Mutating a nanobody against antibiotic biosynthesis monooxygenase

The target is antibiotic biosynthesis monooxygenase from Novosphingobium sp.: MAEKENWGLLGRMVAKPGKRDELIAALQESSRDVPGKLVYLIQLEQDDPDAFWINEVWADKASYDACLTMPQVGRGMEAIQSLVAGMEHRTETVPLGDFD

The starting nanobody, numbered sequentially along its chain, is: QVKLEESGGGLVQAGGSLRLSCAASGSTFVIFKVGWFRQAPGKEREFVADIFVMFHFRYYADSVKGRFTIYRDNYKNTVYLQMNSLKPEDTAVYYCNAKDPDEKDDYWGQGTQVTVSS

Here is the predicted structure of the unmutated complex.
């Protein structure tokens, strides 16, 4: 049986004050239409207006590594850097489920 | 306050390998990227490699591409530099560096010596 190793990334990000919507938009744009991205779920914290969580699912680790070399992703990194205050709880996961 | 502690340096023969470690402690929430610089005697400190903490974008100096690999262990707040196919010209003190998102605060370790003999 061929084995598919979907690869996941979970993390918490805190935007600079008042910049959460802008930071989220930059993240979504930088990864738009990237091959191998199966899920890109952003969940806002209810009690911290600047905080949110990202839960990503990728076809495999190689697809994620390849996206890091795309020019649009690199350009997005600069925008993200200007909007972020901090990040924590970065966790690589093995996603379970059926991802389309 | 961020504190960085390097380890893993030493003496190795050309063609050998070493793994450097940079353990971060303190207010690590603010660290945006961690990297390595090196300084040989009589030369200026030069960039070797860095990694962005959340997404693991990696950048390498041309002189080390294909031989060195930077990676991070999320659970230990530790960044590693795997150095393979070492050459005498890689001999230097290697320094860990961390930067916040604005790059206004630089945090440096004390350095670890790497010596590559023929």
């Amino acid at each position: 049986m061929a084995e598919k190793e979907n690869w996941g990334l979970l993390g918490r990000m805190v935007a600079k004050p008042g910049k959460r919507d802008e930071l989220i938009a930059a993240l979504q744009e930088s990864s738009r239409d990237v091959p191998g991205k199966l899920v890109y779920l952003i969940q806002l914290e209810q009690d911290d207006p600047d905080a949110f969580w990202i839960n990503e699912v990728w076809a495999d680790k190689a697809s994620y590594d390849a996206c890091l070399t795309m020019p649009q992703v690199g350009r997005g990194m600069e925008a993200i850097q200007s909007l972020v205050a901090g990040m924590e709880h970065r966790t690589e996961t093995v996603p379970l489920g059926d991802f389309d | 306050q961020v504190k960085l502690e390097e380890s893993g340096g030493g003496l190795v023969q050309a063609g050998g390998s070493l793994r450097l470690s940079c353990a971060a402690s303190g207010s690590t929430f603010v660290i945006f990227k961690v990297g390595w610089f090196r300084q040989a005697p009589g030369k200026e400190r030069e960039f070797v490699a860095d990694i962005f903490v959340m997404f693991h974008f990696r950048y390498y100096a041309d002189s080390v591409k294909g031989r060195f690999t930077i990676y991070r262990d999320n659970y230990k707040n530790t960044v590693y530099l795997q150095m393979n196919s070492l050459k005498p010209e890689d001999t230097a003190v290697y320094y860990c560096n961390a930067k916040d998102p604005d790059e206004k605060d630089d945090y440096w370790g004390q350095g670890t010596q790497v010596t590559v003999s023929s």

All structures and binding changes here are computed predictions, not measurements.

Is the F32V+M54L+F55G mutant predicted to bind more strongly or more weakly? Far more weakly. In the starting binder, F32 rests on target M77, Q81, V84 and M87, M54 reaches target G11, M13, M87 and R90, and F55 meets target M13, L27 and M77. The mutant cannot be placed reliably, but removing two rings probably leaves greasy surface uncovered.

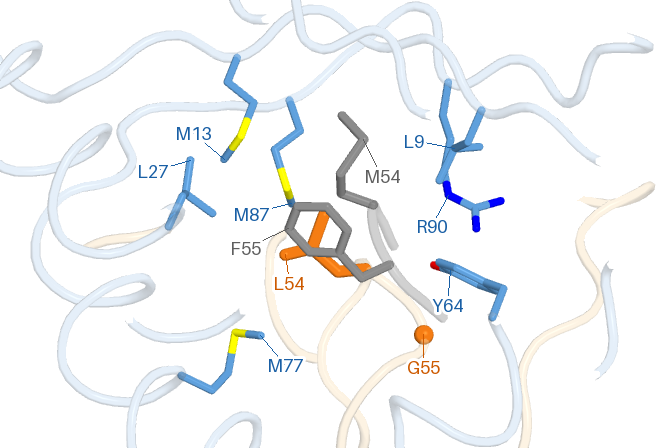
M54L and F55G near target M13, L27, M77 and M87, with old side chains gray, new ones orange and target residues blue. Dashes in these pictures mark polar contacts in a single prediction; some don't hold up in repeat predictions, and the text doesn't count them.

Should we expect F29W+V53T+F57M to bind better than the start, worse, or the same? Much worse, with no dependable pose. Binder F29, in CDR1, originally lies along target V14 and A85 to E88, hydrogen bonding backbone to backbone with M87. Binder F57, in CDR2, covers target L68, V73, G74 and M77. Since V53 only grazes target R90, the ring replacements are the likelier culprits.

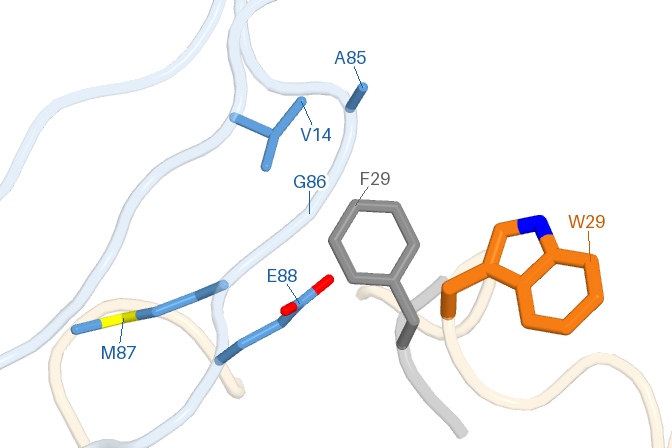
F29W beside target V14 and A85 to E88.

Does F29Y+F57E+E103D reduce predicted affinity? Yes, sharply. The new contacts are uncertain, but glutamate would bring a charge to the nonpolar helical patch under binder F57. The shorter D103 might also miss the hydrogen bond that E103 makes to target Q81.

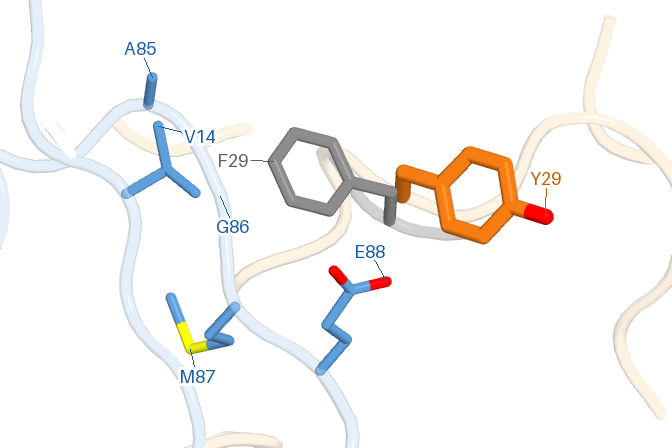
F29Y, laid onto the earlier pose, beside target V14, M87 and E88.

Would you class modelled binding after F29S+F32Y+F55Y as increased, decreased or unchanged? Greatly decreased, and no convincing complex emerges. Serine gives up the ring lying on the target's strands, while both tyrosines add hydroxyls where phenylalanines met target M77. Burying a hydroxyl without a partner may be costly.

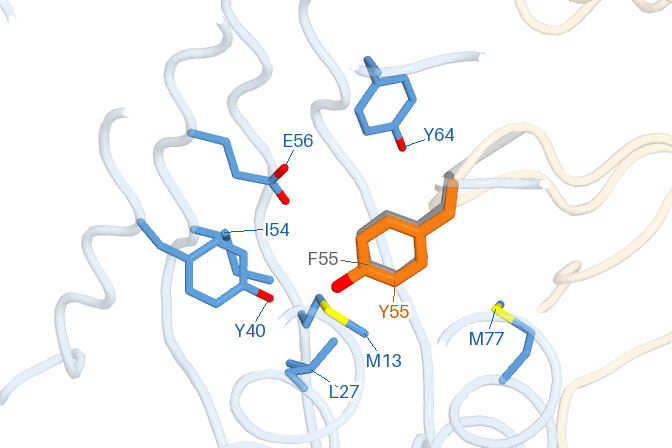
F55Y, laid onto the earlier pose, among target M13, L27, Y64 and M77.

A colleague expects F29K+V53T+F55G to bind more poorly; does the prediction agree? Yes, by a wide margin. With no trustworthy pose we can only infer why: glycine has no side chain to fill the space between target M13, L27 and M77, and it may loosen the binder's CDR2.

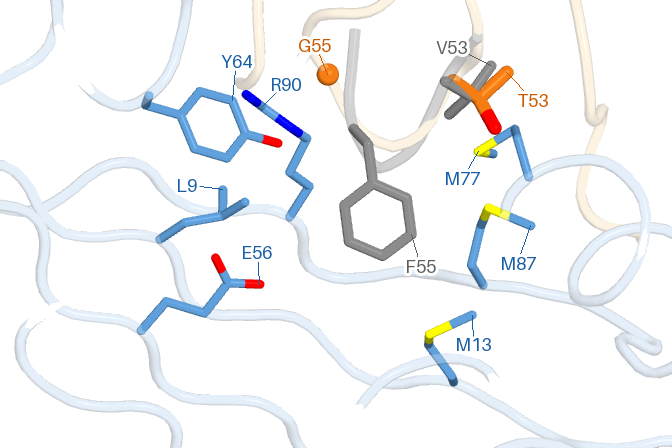
F55G and V53T, laid onto the earlier pose, near target M13, M77 and R90.

Which word fits the predicted binding of F29M+F32L+F57L, stronger or weaker? Weaker, by far. All three replacements are hydrophobic, yet the binder finds no settled position. Greasiness alone seems insufficient when flat rings are withdrawn from the target's strands and helices together.

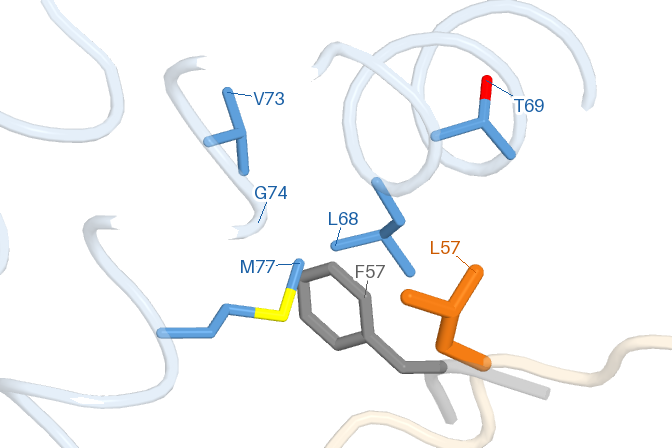
F57L beside target L68, V73, G74 and M77.

Is F29N+F32L+F52L computed to be better, worse or the same? Much worse, with its placement unresolved. Binder F32 and F52 both leaned on target M77, so smaller leucines may cover it poorly, while polar asparagine is an unlikely substitute for the ring against target V14.

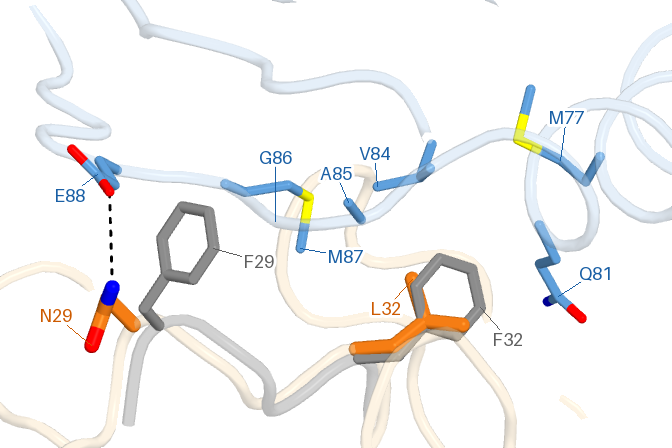
F29N and F32L near target M77, Q81, V84 and M87.

Does F55W+F57L+P101E lower the expected affinity? Yes, it seems to fall, though less steeply than in the earlier mutants. Binder P101, in CDR3, sat on target V84 with a backbone hydrogen bond to Q81. No clear pose shows the replacements, but glutamate may suit V84 poorly, and tryptophan may crowd the space binder F55 filled.

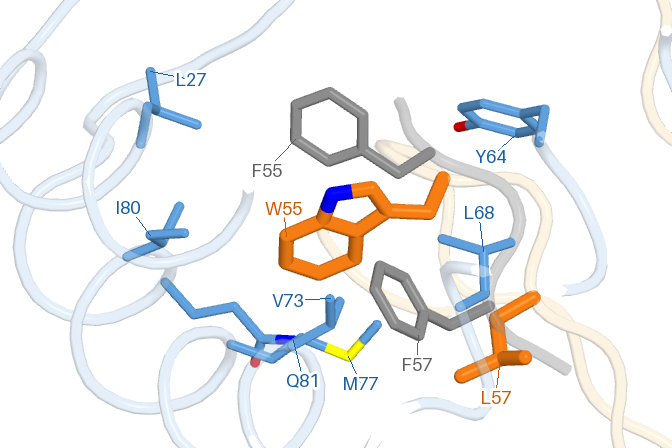
F55W and F57L near target L27, Y64, L68 and M77.

Is predicted binding increased, decreased or unchanged by F32L+F55Y+F57I? Heavily decreased. All three original rings touch target M77, so individually mild substitutions may add up around one residue. The mutant's own contacts remain uncertain.

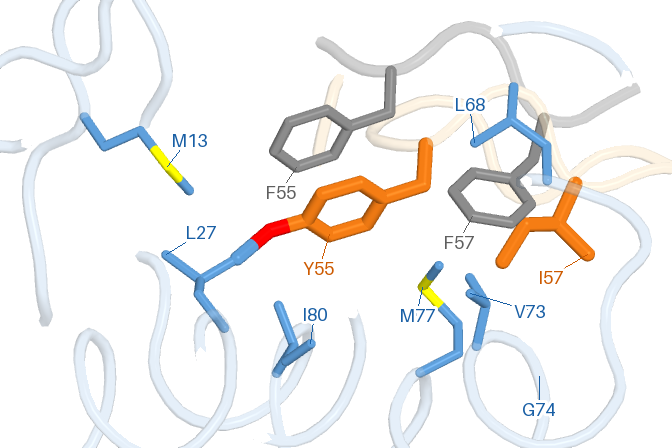
F55Y and F57I near target M13, L27, V73 and M77.

Is a colleague justified in expecting M54W+P101M+D102E to bind more poorly than the start? No, it is predicted to bind more strongly. Binder W54 keeps methionine's contacts, including the backbone hydrogen bond to target R90, and adds target R12. Binder M101 loses proline's bond to target Q81 but extends from V84 to G86 and M87.

Broader coverage of the strands plausibly outweighs the losses: E102 gives up the salt bridge to target K16, and binder F32 and F55 slip off target V84 and M13, respectively. All three mutations enter the best design so far.

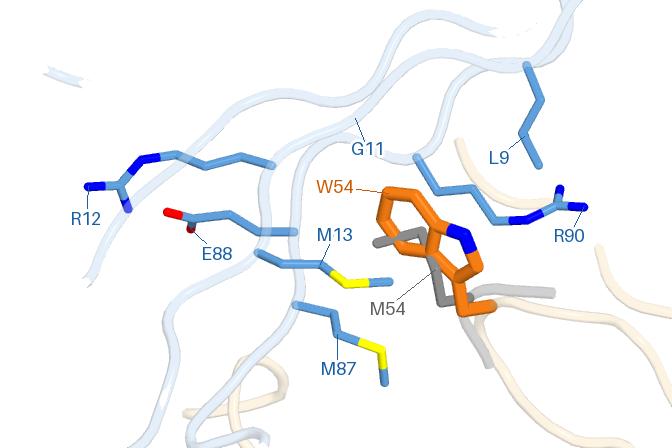
M54W against target G11, R12, M13, M87 and R90.

Does adding F29Y+F32R+W54R make modelled binding stronger or weaker? Far weaker, without a reliable pose. Arginine replaces both the ring on target Q81 and the indole on target M13, M87 and R90. Burying charge, particularly beside positive R90, is a plausible penalty.

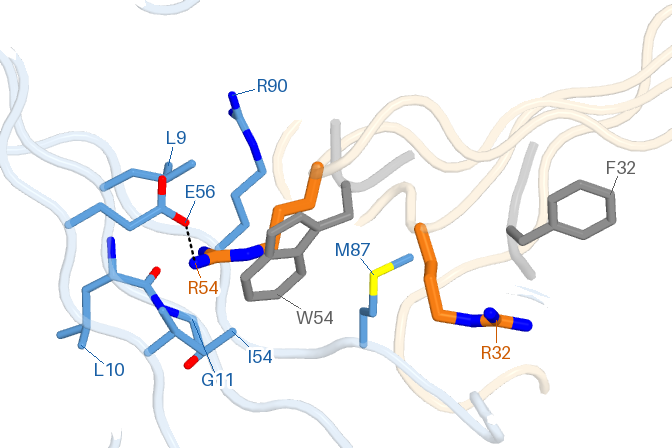
W54R and F32R with target L9, G11, M87 and R90.

Is F57Y+K99F+K104D predicted to be better than the best design so far, worse, or the same? Better, and all three are kept. Binder Y57 covers the same helical patch as phenylalanine. Neither lysine had a steady contact, whereas F99 now rests on target Q81 and D104 forms a salt bridge with target K16. Binder F32 gains target I80, V84 and M87, although binder E103 loses its bond to Q81. Reversing the charge near K16 probably helps, but its share cannot be separated.

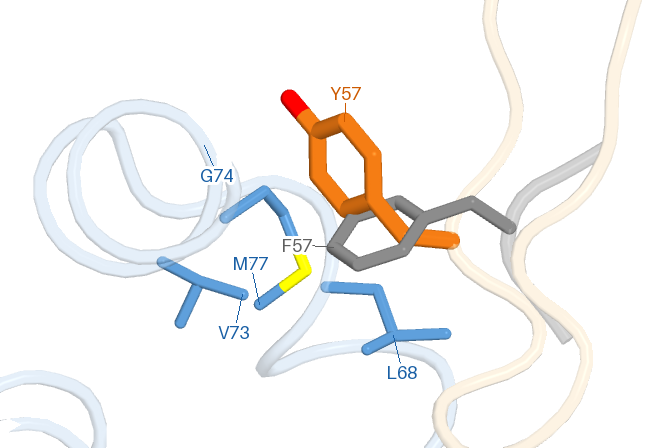
F57Y over target L68, V73, G74 and M77.

Does F32L+Y59T+D104E reduce computed affinity? No, it seems to increase, and these are carried forward too. Binder L32 retains only target Q81, T59 loses a faint touch on target G74, and E104 preserves the salt bridge to target K16. Those contacts hardly explain a gain. It may arise nearby, where binder F55 regains target M13 and binder M101 adds a backbone hydrogen bond to K16.

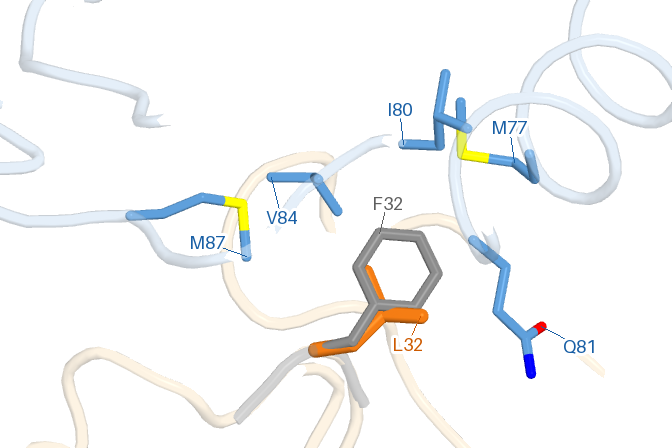
F32L near target I80, Q81, V84 and M87.

How would you classify predicted binding after L32Y+K33T+F55M: increased, decreased or unchanged? Greatly decreased, with no secure placement. Binder L32 contacted target Q81, which K33 merely brushed. Binder F55 nestled among target M13, L27, M77 and I80, where flexible methionine may be a poor substitute for a rigid ring.

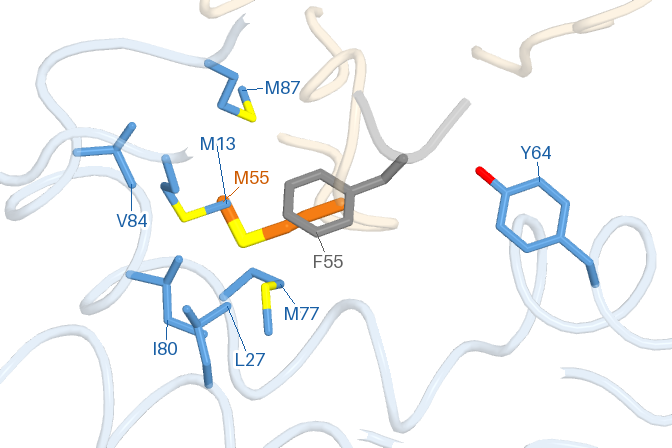
F55M among target M13, L27, M77 and I80.

Suppose a colleague says F29L+I31L+M101L binds more poorly; is that the prediction? Yes, it is. Binder L29 loses the backbone bond to target M87 and only skims it, as position 31 does before and after. Binder L101 keeps target V84 and A85 but loses G86, M87 and the bond to K16. The hold on this strand appears to loosen from two sides.

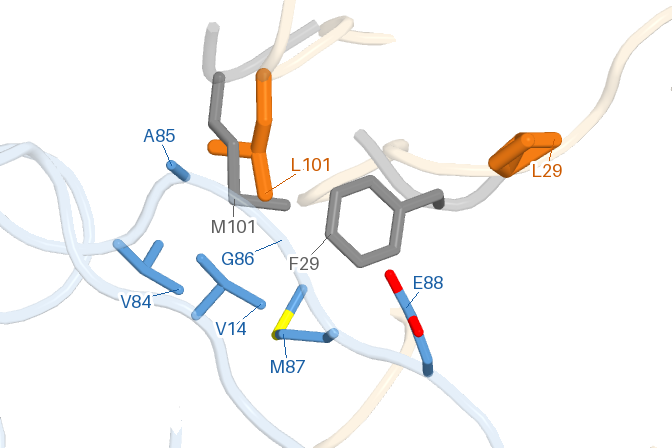
M101L and F29L along target V14 and V84 to E88.

Stronger or weaker: what is predicted for F29R+H56G+E102R? Neither; it is about equal and is not adopted. Binder R29 keeps the backbone bond to target M87 and contact with E88, whose charge may suit it, but loses V14 and G86. Binder G56 gives up histidine's packing against target R90, while R102 settles onto target A85. New contacts from binder F52, W54 and F55 may offset the losses.

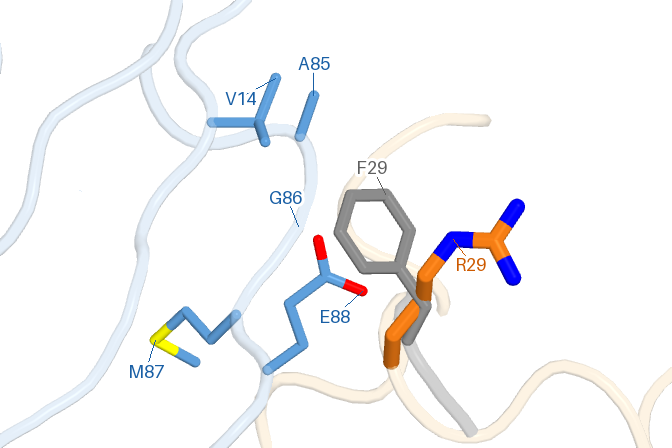
F29R beside target V14, M87 and E88.

Is F29W+L32I+Y57F expected to bind better, worse or the same? Much worse. Binder W29 retains the backbone bond to target M87 but none of the packing, suggesting that the bond alone is insufficient. Binder I32 adds target M87 to its Q81 contact, and F57 loses target V73. These shifts only partly explain so large a drop.

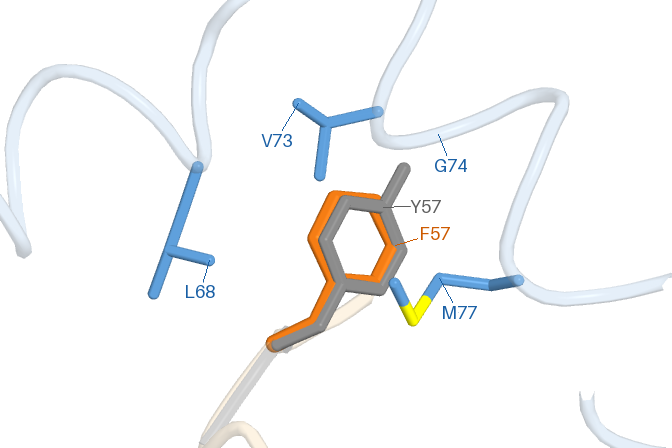
Y57F near target L68, V73, G74 and M77.

Does F29V+F99E+E104Y cut predicted affinity? Yes, severely. Binder V29 loses the backbone bond and scarcely reaches target G86 and M87, while Y104 forfeits the salt bridge to target K16. Binder E99 just brushes target Q81, where F99 no longer had a steady contact. Losing two anchors together is the likely cause.

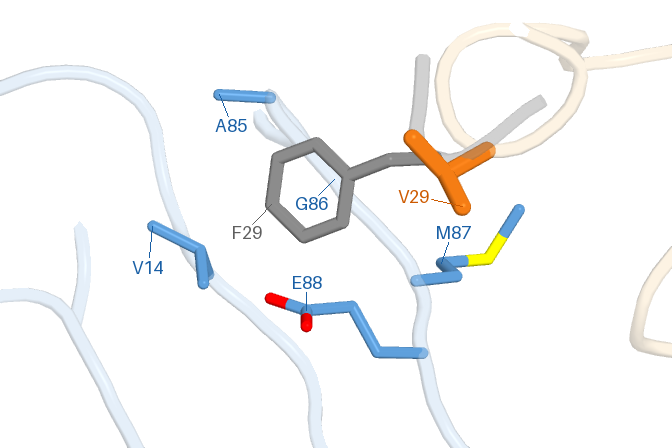
F29V beside target V14, G86 and M87.

The best design overall carries F32L+M54W+F57Y+Y59T+K99F+P101M+D102E+K104E and is predicted to bind far better than the start, through a confidently modelled interface: QVKLEESGGGLVQAGGSLRLSCAASGSTFVILKVGWFRQAPGKEREFVADIFVWFHYRTYADSVKGRFTIYRDNYKNTVYLQMNSLKPEDTAVYYCNAFDMEEEDDYWGQGTQVTVSS

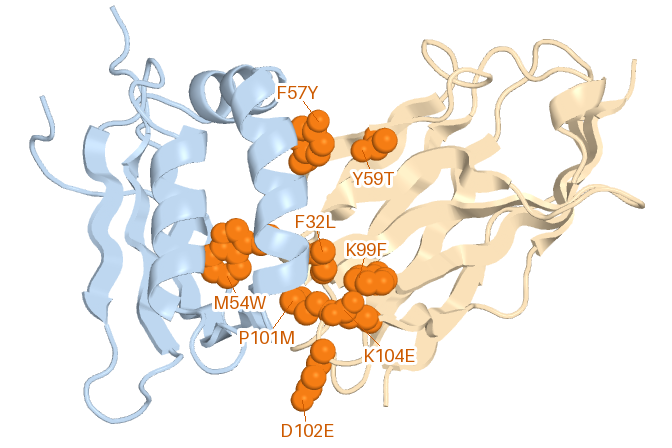
The final complex, with the target pale blue, the binder pale orange and mutated side chains as orange spheres.

What, then, does this target want? The predictions favor an aromatic CDR2: tryptophan at 54 against the strand residues around target G11 and M13, phenylalanine at 55 among target M13, L27 and M77, and tyrosine or phenylalanine at 57 on the helical patch. Along target V84 to E88, they favor phenylalanine at binder position 29, providing both packing and a backbone bond, and a long hydrophobic methionine at 101. An acidic residue at 104 pairs with target K16.

Leucine is acceptable at binder position 32, and arginine at 29 is tolerated in one combination. The predictions disfavor replacing F55, shrinking F29, putting charges at 54 or 57, and stripping several rings at once. Because every mutant changes three positions, these preferences are inferred from combinations.